Biochemist: The target is a host attachment protein from a Parachlamydiaceae bacterium, possibly just one domain of it: MSITWIVVANSATARIFQIEKTGNATEVETLVHAQSRLHGRDLTSDRPGRTHESVGHTRHAMEPDTLPKEVEFALFAKLVAEYLHEAQKQGKFQKLYLSAGPHFLGLLRQEILPVVSETIQSEIDKDLTHMTASEVKNSFLTLK

The starting minibinder is: ELIKYLRKGGVTVEVRRTKYGFVIVARTRSGRITKYFFPNATREEVEELAEELLEELEEEERQ

Computed backbone of the complex, before any changes:
Amino acid sequence: MSITWIVVANSATARIFQIEKTGNATEVETLVHAQSRLHGRDLTSDRPGRTHESVGHTRHAMEPDTLPKEVEFALFAKLVAEYLHEAQKQGKFQKLYLSAGPHFLGLLRQEILPVVSETIQSEIDKDLTHMTASEVKNSFLTLK
Amino acid sequence: ELIKYLRKGGVTVEVRRTKYGFVIVARTRSGRITKYFFPNATREEVEELAEELLEELEEEERQ
């Protein structure tokens, strides 16, 4: 029997769903880039931060909490990609559906290994991390 | 690589060291797993957050 996973992600969260024999999606794991909880930054927000001041005030960027958001996003994309590679090696899925906003999806595709990429049945370039399991499933599998 | 293990009311929270930094692995009574990654944090910071997370998750389970 072929196991299907759906992954919906953004720069801070990746939610992993498995499609059961019933056809229902069950969330089996959530990966969270939680660094901001230690430093008071909100990595899931796209609100303008202190862009003007952060450049000027971060000249002492040897401090850990001054890492650029793009570096943190790339680190999380690498973590998610390696998680999927390990799961694929362990046979936890054979078919994959993937969703992320366009920028983060690009970061993920740079890190995803060919063996995992070959399992991808389709992609949605939208952040679906706020949806229910049913809504996520319907986003990919409703066209029957 | 287990550093710390916490349990309260059917919720478990583990702190582990990985090649990606520290991770907190939370498991609820329902069996759902959430992994919180901290690529740039100290052990002490992560252990403190793990204690807070245990209290938050246990409180949610009682609701």

Where do they meet?

Structural biologist: Binder strand 4 pairs with the target strand running from Glu27 to His33. Binder loops reach target Gln35, Leu79 and Glu82, while binder helix 1 faces target Arg37 and Leu38. All structures here are predicted, and the outcomes are computed from them rather than measured. Each candidate is compared with the template, the best design so far.

Biochemist: Are Glu45Gln and Glu48Arg tolerated without loss of affinity?

Structural biologist: Yes, predicted affinity is about unchanged. On helix 1, Glu45 only grazes target Leu38, whereas Gln45 hydrogen-bonds to the backbone of target Asp42 and Leu43. Arg48 just reaches target Asp42. The added contacts bring no clear benefit, so the template stays.

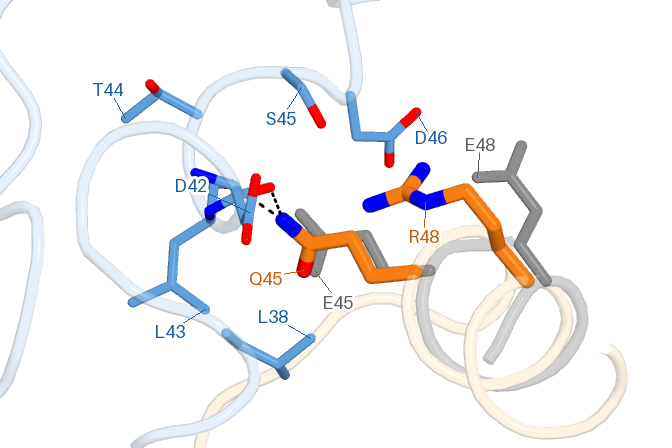
Glu45Gln and Glu48Arg near target Leu38, Asp42 and Leu43, with old side chains gray, new ones orange and target residues blue. The close-ups each come from a single predicted structure, whose polar contacts are dashed; the text goes by what most predictions agree on, which may be fewer bonds.

Biochemist: Do Ile33Val and Phe37His compromise binding?

Structural biologist: Yes, severely, in the prediction. Both strand positions keep their backbone hydrogen bonds, but Val33 loses contact with target Glu29 and His37 with target Leu31. A smaller, polar ring probably covers that leucine poorly.

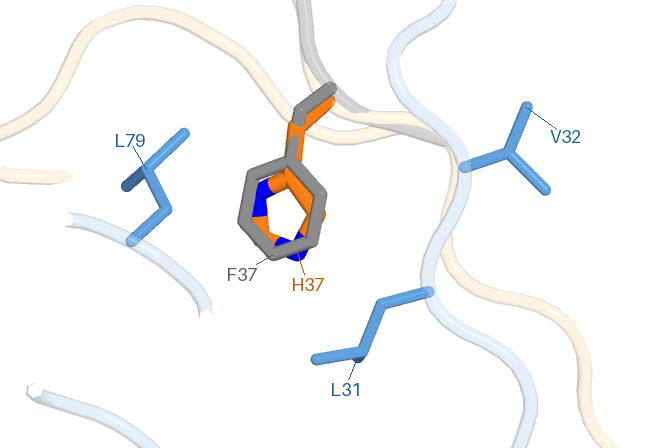
Phe37His beside target Leu31, Val32 and Leu79.

Biochemist: Explain what Tyr20Phe and Tyr36Gln do.

Structural biologist: They impair predicted binding. Loop residue Phe20 lacks the hydroxyl that bonds to target Glu82. Gln36 still meets target Val32 and Ala34, but offers less nonpolar surface than tyrosine. Binder Glu56 also loses its salt bridge to target Arg37.

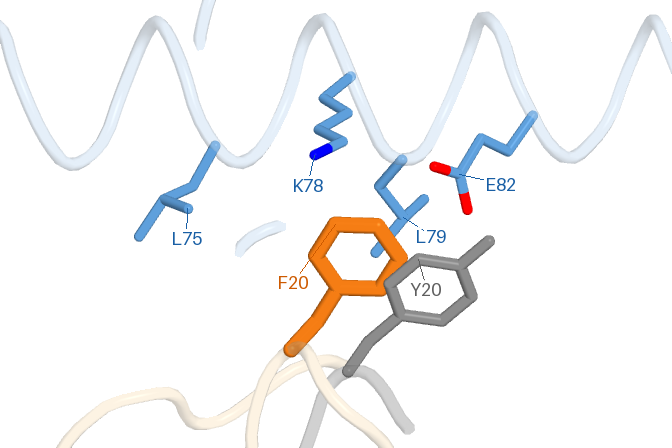
Tyr20Phe beside target Lys78, Leu79 and Glu82.

Biochemist: Do Lys35Asn and Asn40Ile make it bind better?

Structural biologist: No, it is predicted to bind worse. Lys35 forms a salt bridge with target Glu29, which neutral asparagine reduces to a hydrogen bond. Ile40 keeps the backbone bond to target Gln35, so the lost charge is the likelier cause.

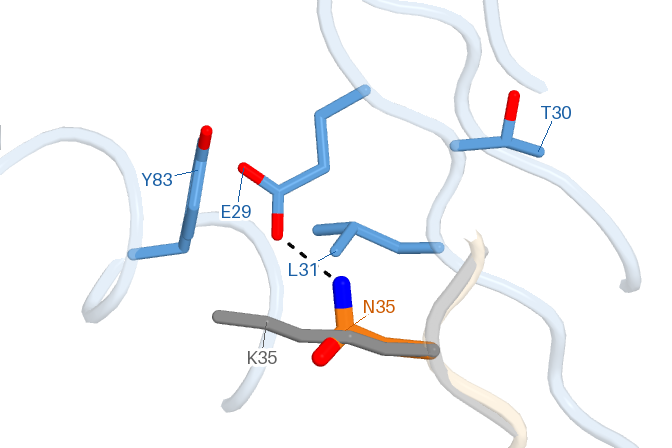
Lys35Asn beside target Glu29, Thr30 and Leu31.

Biochemist: Does the candidate with Tyr36Leu and Phe37Tyr gain or lose affinity?

Structural biologist: It loses predicted affinity. Leu36 still lies against target Val32 and Ala34, and Tyr37 against target Leu31 and Leu79. The contacts don't explain the loss.

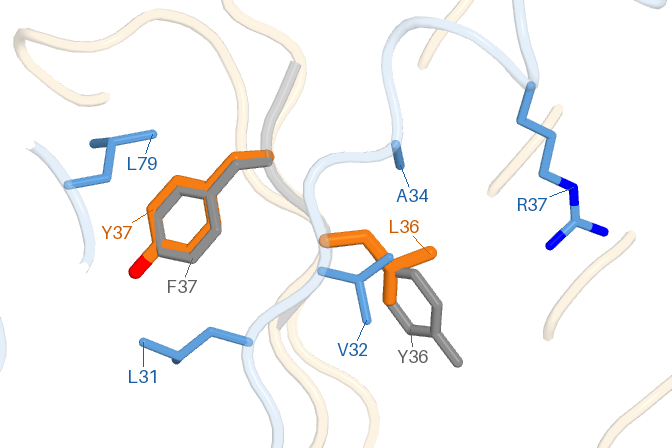
Tyr36Leu and Phe37Tyr with target Leu31, Val32, Ala34 and Leu79.

Biochemist: Are Lys19His and Phe37Met tolerated?

Structural biologist: No, computed affinity falls. Binder position 19 hardly reaches target Glu82 either way. Met37 keeps target Leu31 and Leu79 and adds Phe76, but a flexible chain may fill this hydrophobic patch less well than a ring.

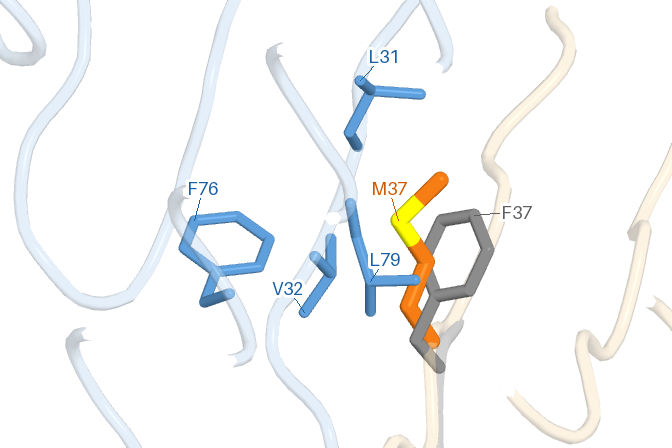
Phe37Met among target Leu31, Phe76 and Leu79.

Biochemist: Do Phe38Trp and Ala41Gln compromise binding relative to the template?

Structural biologist: Yes, predicted binding is far worse. In the template, Phe38 rests on target Ala34 and Leu38, and Ala41 skims target Gln35 and Leu38. Two larger side chains may crowd this spot, but the candidate cannot be placed reliably, so its contacts are unknown.

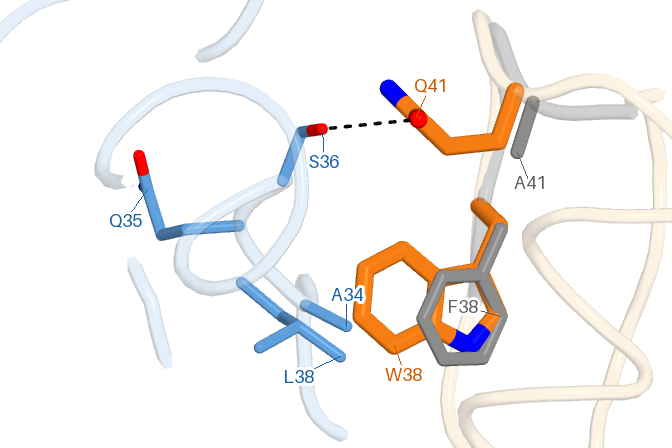
Phe38Trp and Ala41Gln with target Ala34, Gln35 and Leu38.

Biochemist: What do Phe37Val and Glu45Leu do to binding?

Structural biologist: They greatly impair it in the model. Val37 retains the strand pairing and target Leu79, but seems too short to reach target Leu31. Leu45 picks up target Leu43, apparently without compensating.

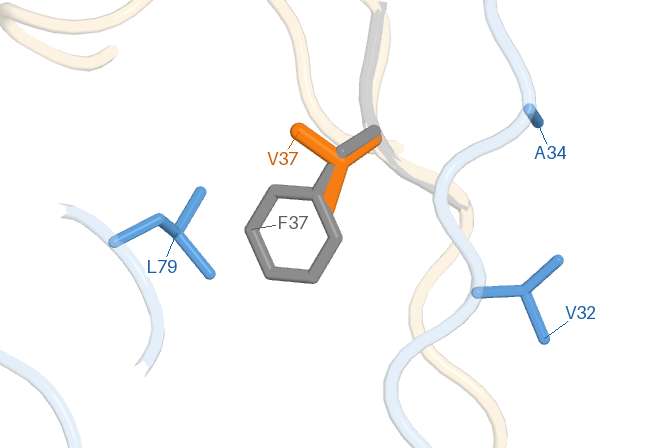
Phe37Val near target Val32, Ala34 and Leu79, with the old binder laid onto the new pose.

Biochemist: Does it bind better with Thr34Val, Phe37Ile and Leu49Ile?

Structural biologist: No, predicted binding is worse. Val34 and Ile49 keep their predecessors' partners, while Ile37 loses both target Leu31 and Leu79. Hydrophobicity alone seems insufficient at binder position 37.

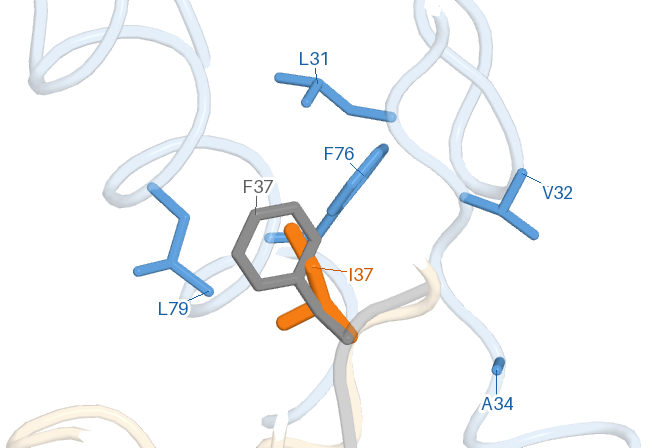
Phe37Ile with target Leu31, Phe76 and Leu79.

Biochemist: Is affinity gained or lost with Lys35Arg, Phe37Tyr and Glu45Gln?

Structural biologist: It is gained in the prediction, and this candidate becomes the template. Arg35 keeps the salt bridge to target Glu29 and also reaches target Tyr83. Tyr37 covers the same leucines as phenylalanine, and Gln45 only brushes the target. Those two changes appear in earlier candidates without a gain, which points toward arginine, though nothing isolates it.

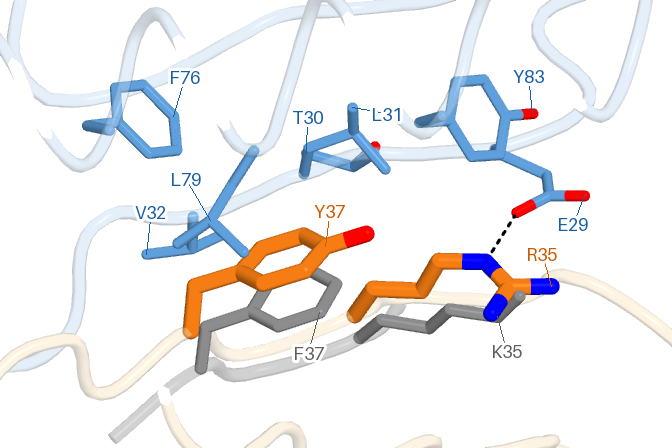
Lys35Arg and Phe37Tyr with target Glu29, Leu31, Leu79 and Tyr83.

Biochemist: Does that template tolerate Arg32Tyr and Leu49Ala?

Structural biologist: Yes, with predicted affinity about the same, so neither is carried forward. Tyr32 trades a salt bridge with target Glu27 for hydrogen bonds to Glu27 and Thr30 and broader packing along that strand. The pose shifts, and both Ala49 and Glu56 let go of target Arg37. Gains and losses may cancel.

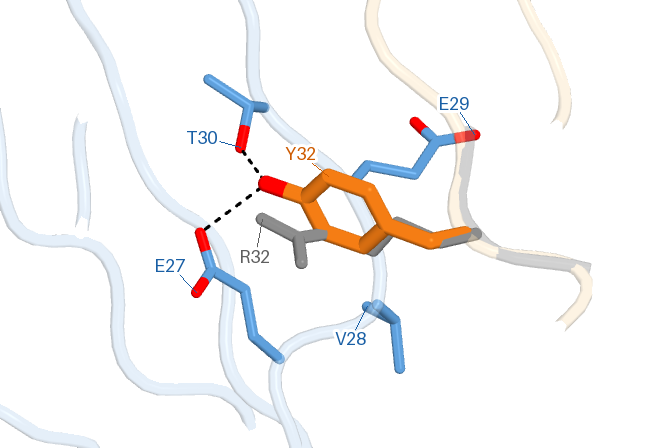
Arg32Tyr along target Glu27 to Thr30, with the old binder laid onto the new pose.

Biochemist: Is binding compromised by Thr34Asp and Phe38Ile?

Structural biologist: Yes, the predicted loss is large. Asp34 nearly loses threonine's contact with target Thr30, and binder Arg32 loses its bridge to target Glu27. Added negative charge may suit this acidic strand poorly. Ile38 keeps target Ala34 and Leu38 and adds Gln35, though its branched shape could also matter.

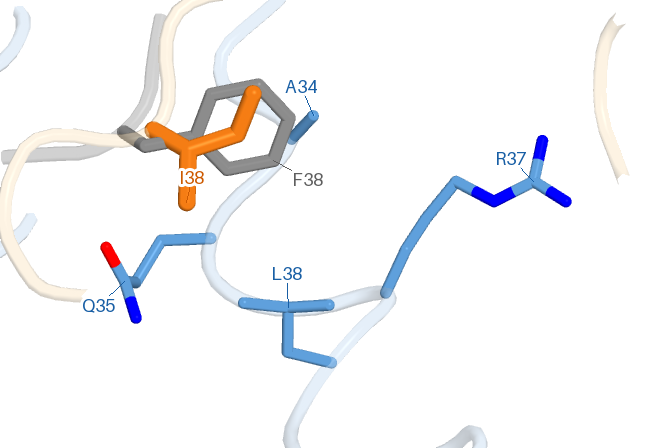
Phe38Ile beside target Ala34, Gln35 and Leu38.

Biochemist: Explain the effect of Asn40Arg with Val46Ala.

Structural biologist: They enhance predicted binding, and both enter the template. Arg40 gives up asparagine's hydrogen bond to the backbone of target Asp65 but forms a salt bridge with target Glu72, a plausible source of the gain. Binder position 46 has no lasting target contact either way. Still, Gln45 and Leu49 now settle against target Leu38, so alanine may help indirectly.

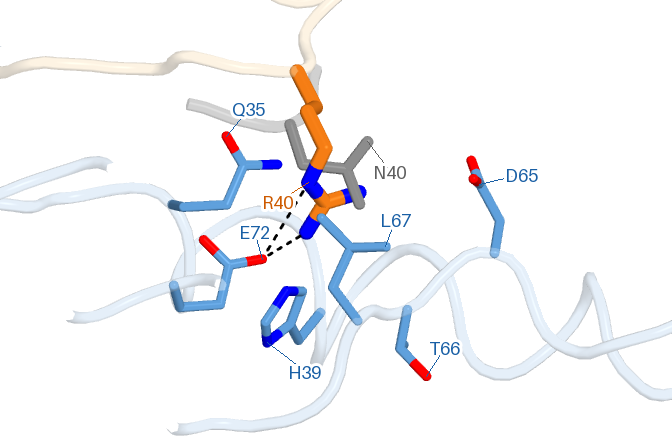
Asn40Arg with target Gln35, Asp65, Leu67 and Glu72.

Biochemist: Do Tyr20Val, Glu52His and Glu56Ser improve binding?

Structural biologist: No, modelled binding drops. The helix changes remove two salt bridges, from Glu52 to target Arg41 and from Glu56 to target Arg37. Val20 exchanges target Glu82 for Leu75. Losing the acids opposite those arginines probably contributes.

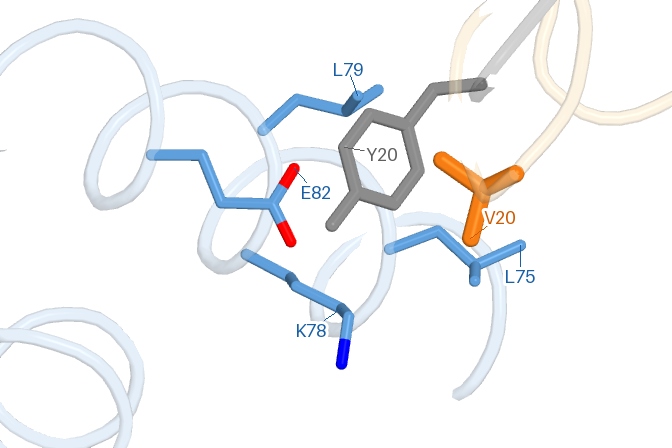
Tyr20Val with target Leu75, Lys78, Leu79 and Glu82.

Biochemist: Do Pro39Lys and Arg40Tyr raise or lower affinity?

Structural biologist: They lower predicted affinity sharply. Lys39 touches target Leu75 and makes a backbone bond to Gln35, but lacks proline's packing against target His33 and Gln35. Tyr40 holds none of arginine's contacts, including the bridge to target Glu72. Removing proline may also loosen the loop.

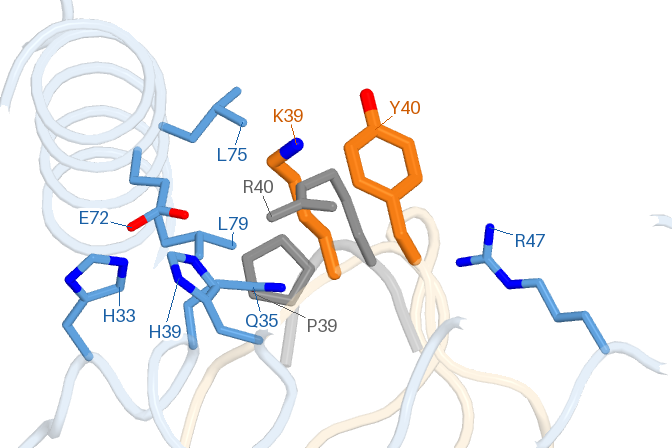
Pro39Lys and Arg40Tyr with target His33, Gln35, Glu72 and Leu75.

Biochemist: Are Arg32Lys and Phe38Leu tolerated without loss of affinity?

Structural biologist: Yes, predicted affinity even improves, making this the template. Lys32 preserves the bridge to target Glu27 and adds a hydrogen bond to target Thr30. Binder Leu38 still contacts target Ala34 and Leu38, though no longer Arg37. The new bond or an easier fit for leucine could be responsible.

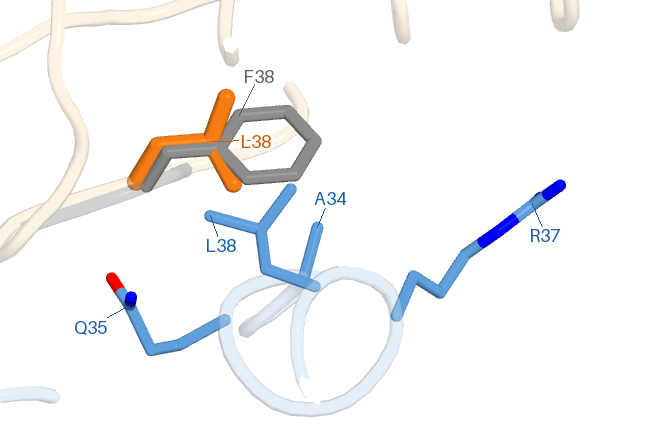
Phe38Leu beside target Ala34, Arg37 and Leu38.

Biochemist: Do Tyr20Asn and Pro39His compromise binding?

Structural biologist: Yes, according to the prediction. Asn20 loses all of tyrosine's contacts with target Lys78, Leu79 and Glu82. His39 keeps target His33 and Gln35 and gains a hydrogen bond to Glu72, which suggests that the missing tyrosine is the greater cost.

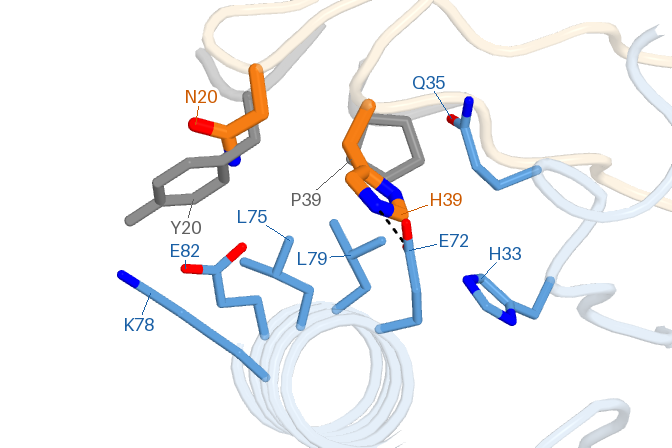
Tyr20Asn and Pro39His with target His33, Glu72, Leu79 and Glu82.

Biochemist: What happens to binding with Tyr36Arg and Glu48Leu?

Structural biologist: It is predicted to suffer badly. The template's Tyr36 covers target Val32 and Ala34, and its Glu48 pairs with target Arg41. No trustworthy pose emerges for the candidate, so I can only infer that adding positive charge and removing an acid is unfavorable near the target's arginines.

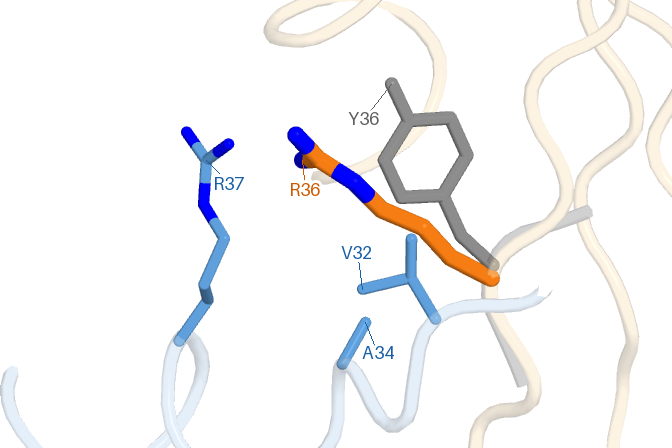
Tyr36Arg near target Val32, Ala34 and Arg37, with the candidate laid onto the template's pose.

Biochemist: Do Tyr20Phe, Ile33Ser and Arg40Met make it bind better?

Structural biologist: No, it is expected to bind worse. Phe20 loses the hydrogen bond to target Glu82, and Met40 loses target Leu67 and the bridge to Glu72. Ser33 replaces packing against target Glu29 with a hydrogen bond. Any of these could contribute.

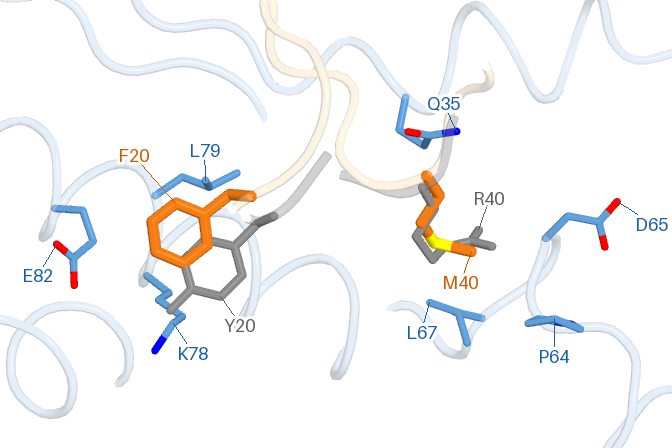
Arg40Met and Tyr20Phe with target Gln35, Leu67, Leu79 and Glu82.

Biochemist: Which design is best overall?

Structural biologist: The one carrying Arg32Lys, Lys35Arg, Phe37Tyr, Phe38Leu, Asn40Arg, Glu45Gln and Val46Ala, predicted to bind far better than the start: ELIKYLRKGGVTVEVRRTKYGFVIVARTRSGKITRYYLPRATREQAEELAEELLEELEEEERQ

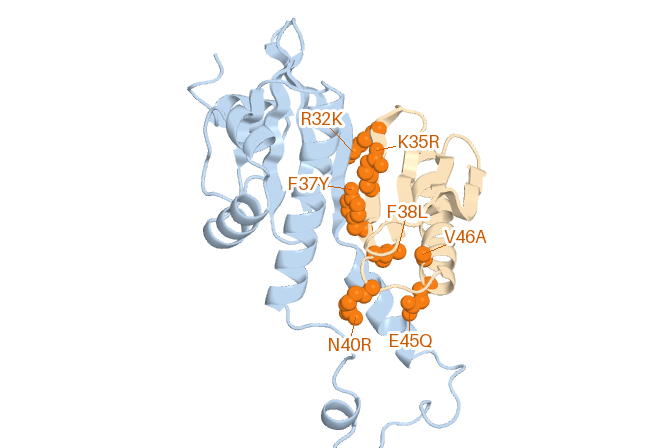
The final complex, with the target pale blue, the binder pale orange and side chains that differ from the start as orange spheres.

Biochemist: What does this target want from a binder?

Structural biologist: Since the changes come in groups, individual preferences are inferences. The predictions favor a strand whose residues 33, 35 and 37 pair with the backbone of target Thr30, Val32 and Ala34. On the binder, they favor tyrosine at 36, phenylalanine or tyrosine at 37 over target Leu31 and Leu79, and leucine or phenylalanine at 38. In its loops, Tyr20 supplies a ring and a hydroxyl for target Glu82, and Pro39 sits against target His33.

They also favor matching charges: basic binder residues at 32, 35 and 40 opposite target Glu27, Glu29 and Glu72, and glutamates on helix 1 opposite target Arg37 and Arg41, with some latitude at binder positions 32 and 48. They argue against histidine or aliphatic side chains at binder position 37, aspartate at 34, tryptophan or isoleucine at 38, and replacing Tyr20, Ile33, Tyr36 or Pro39.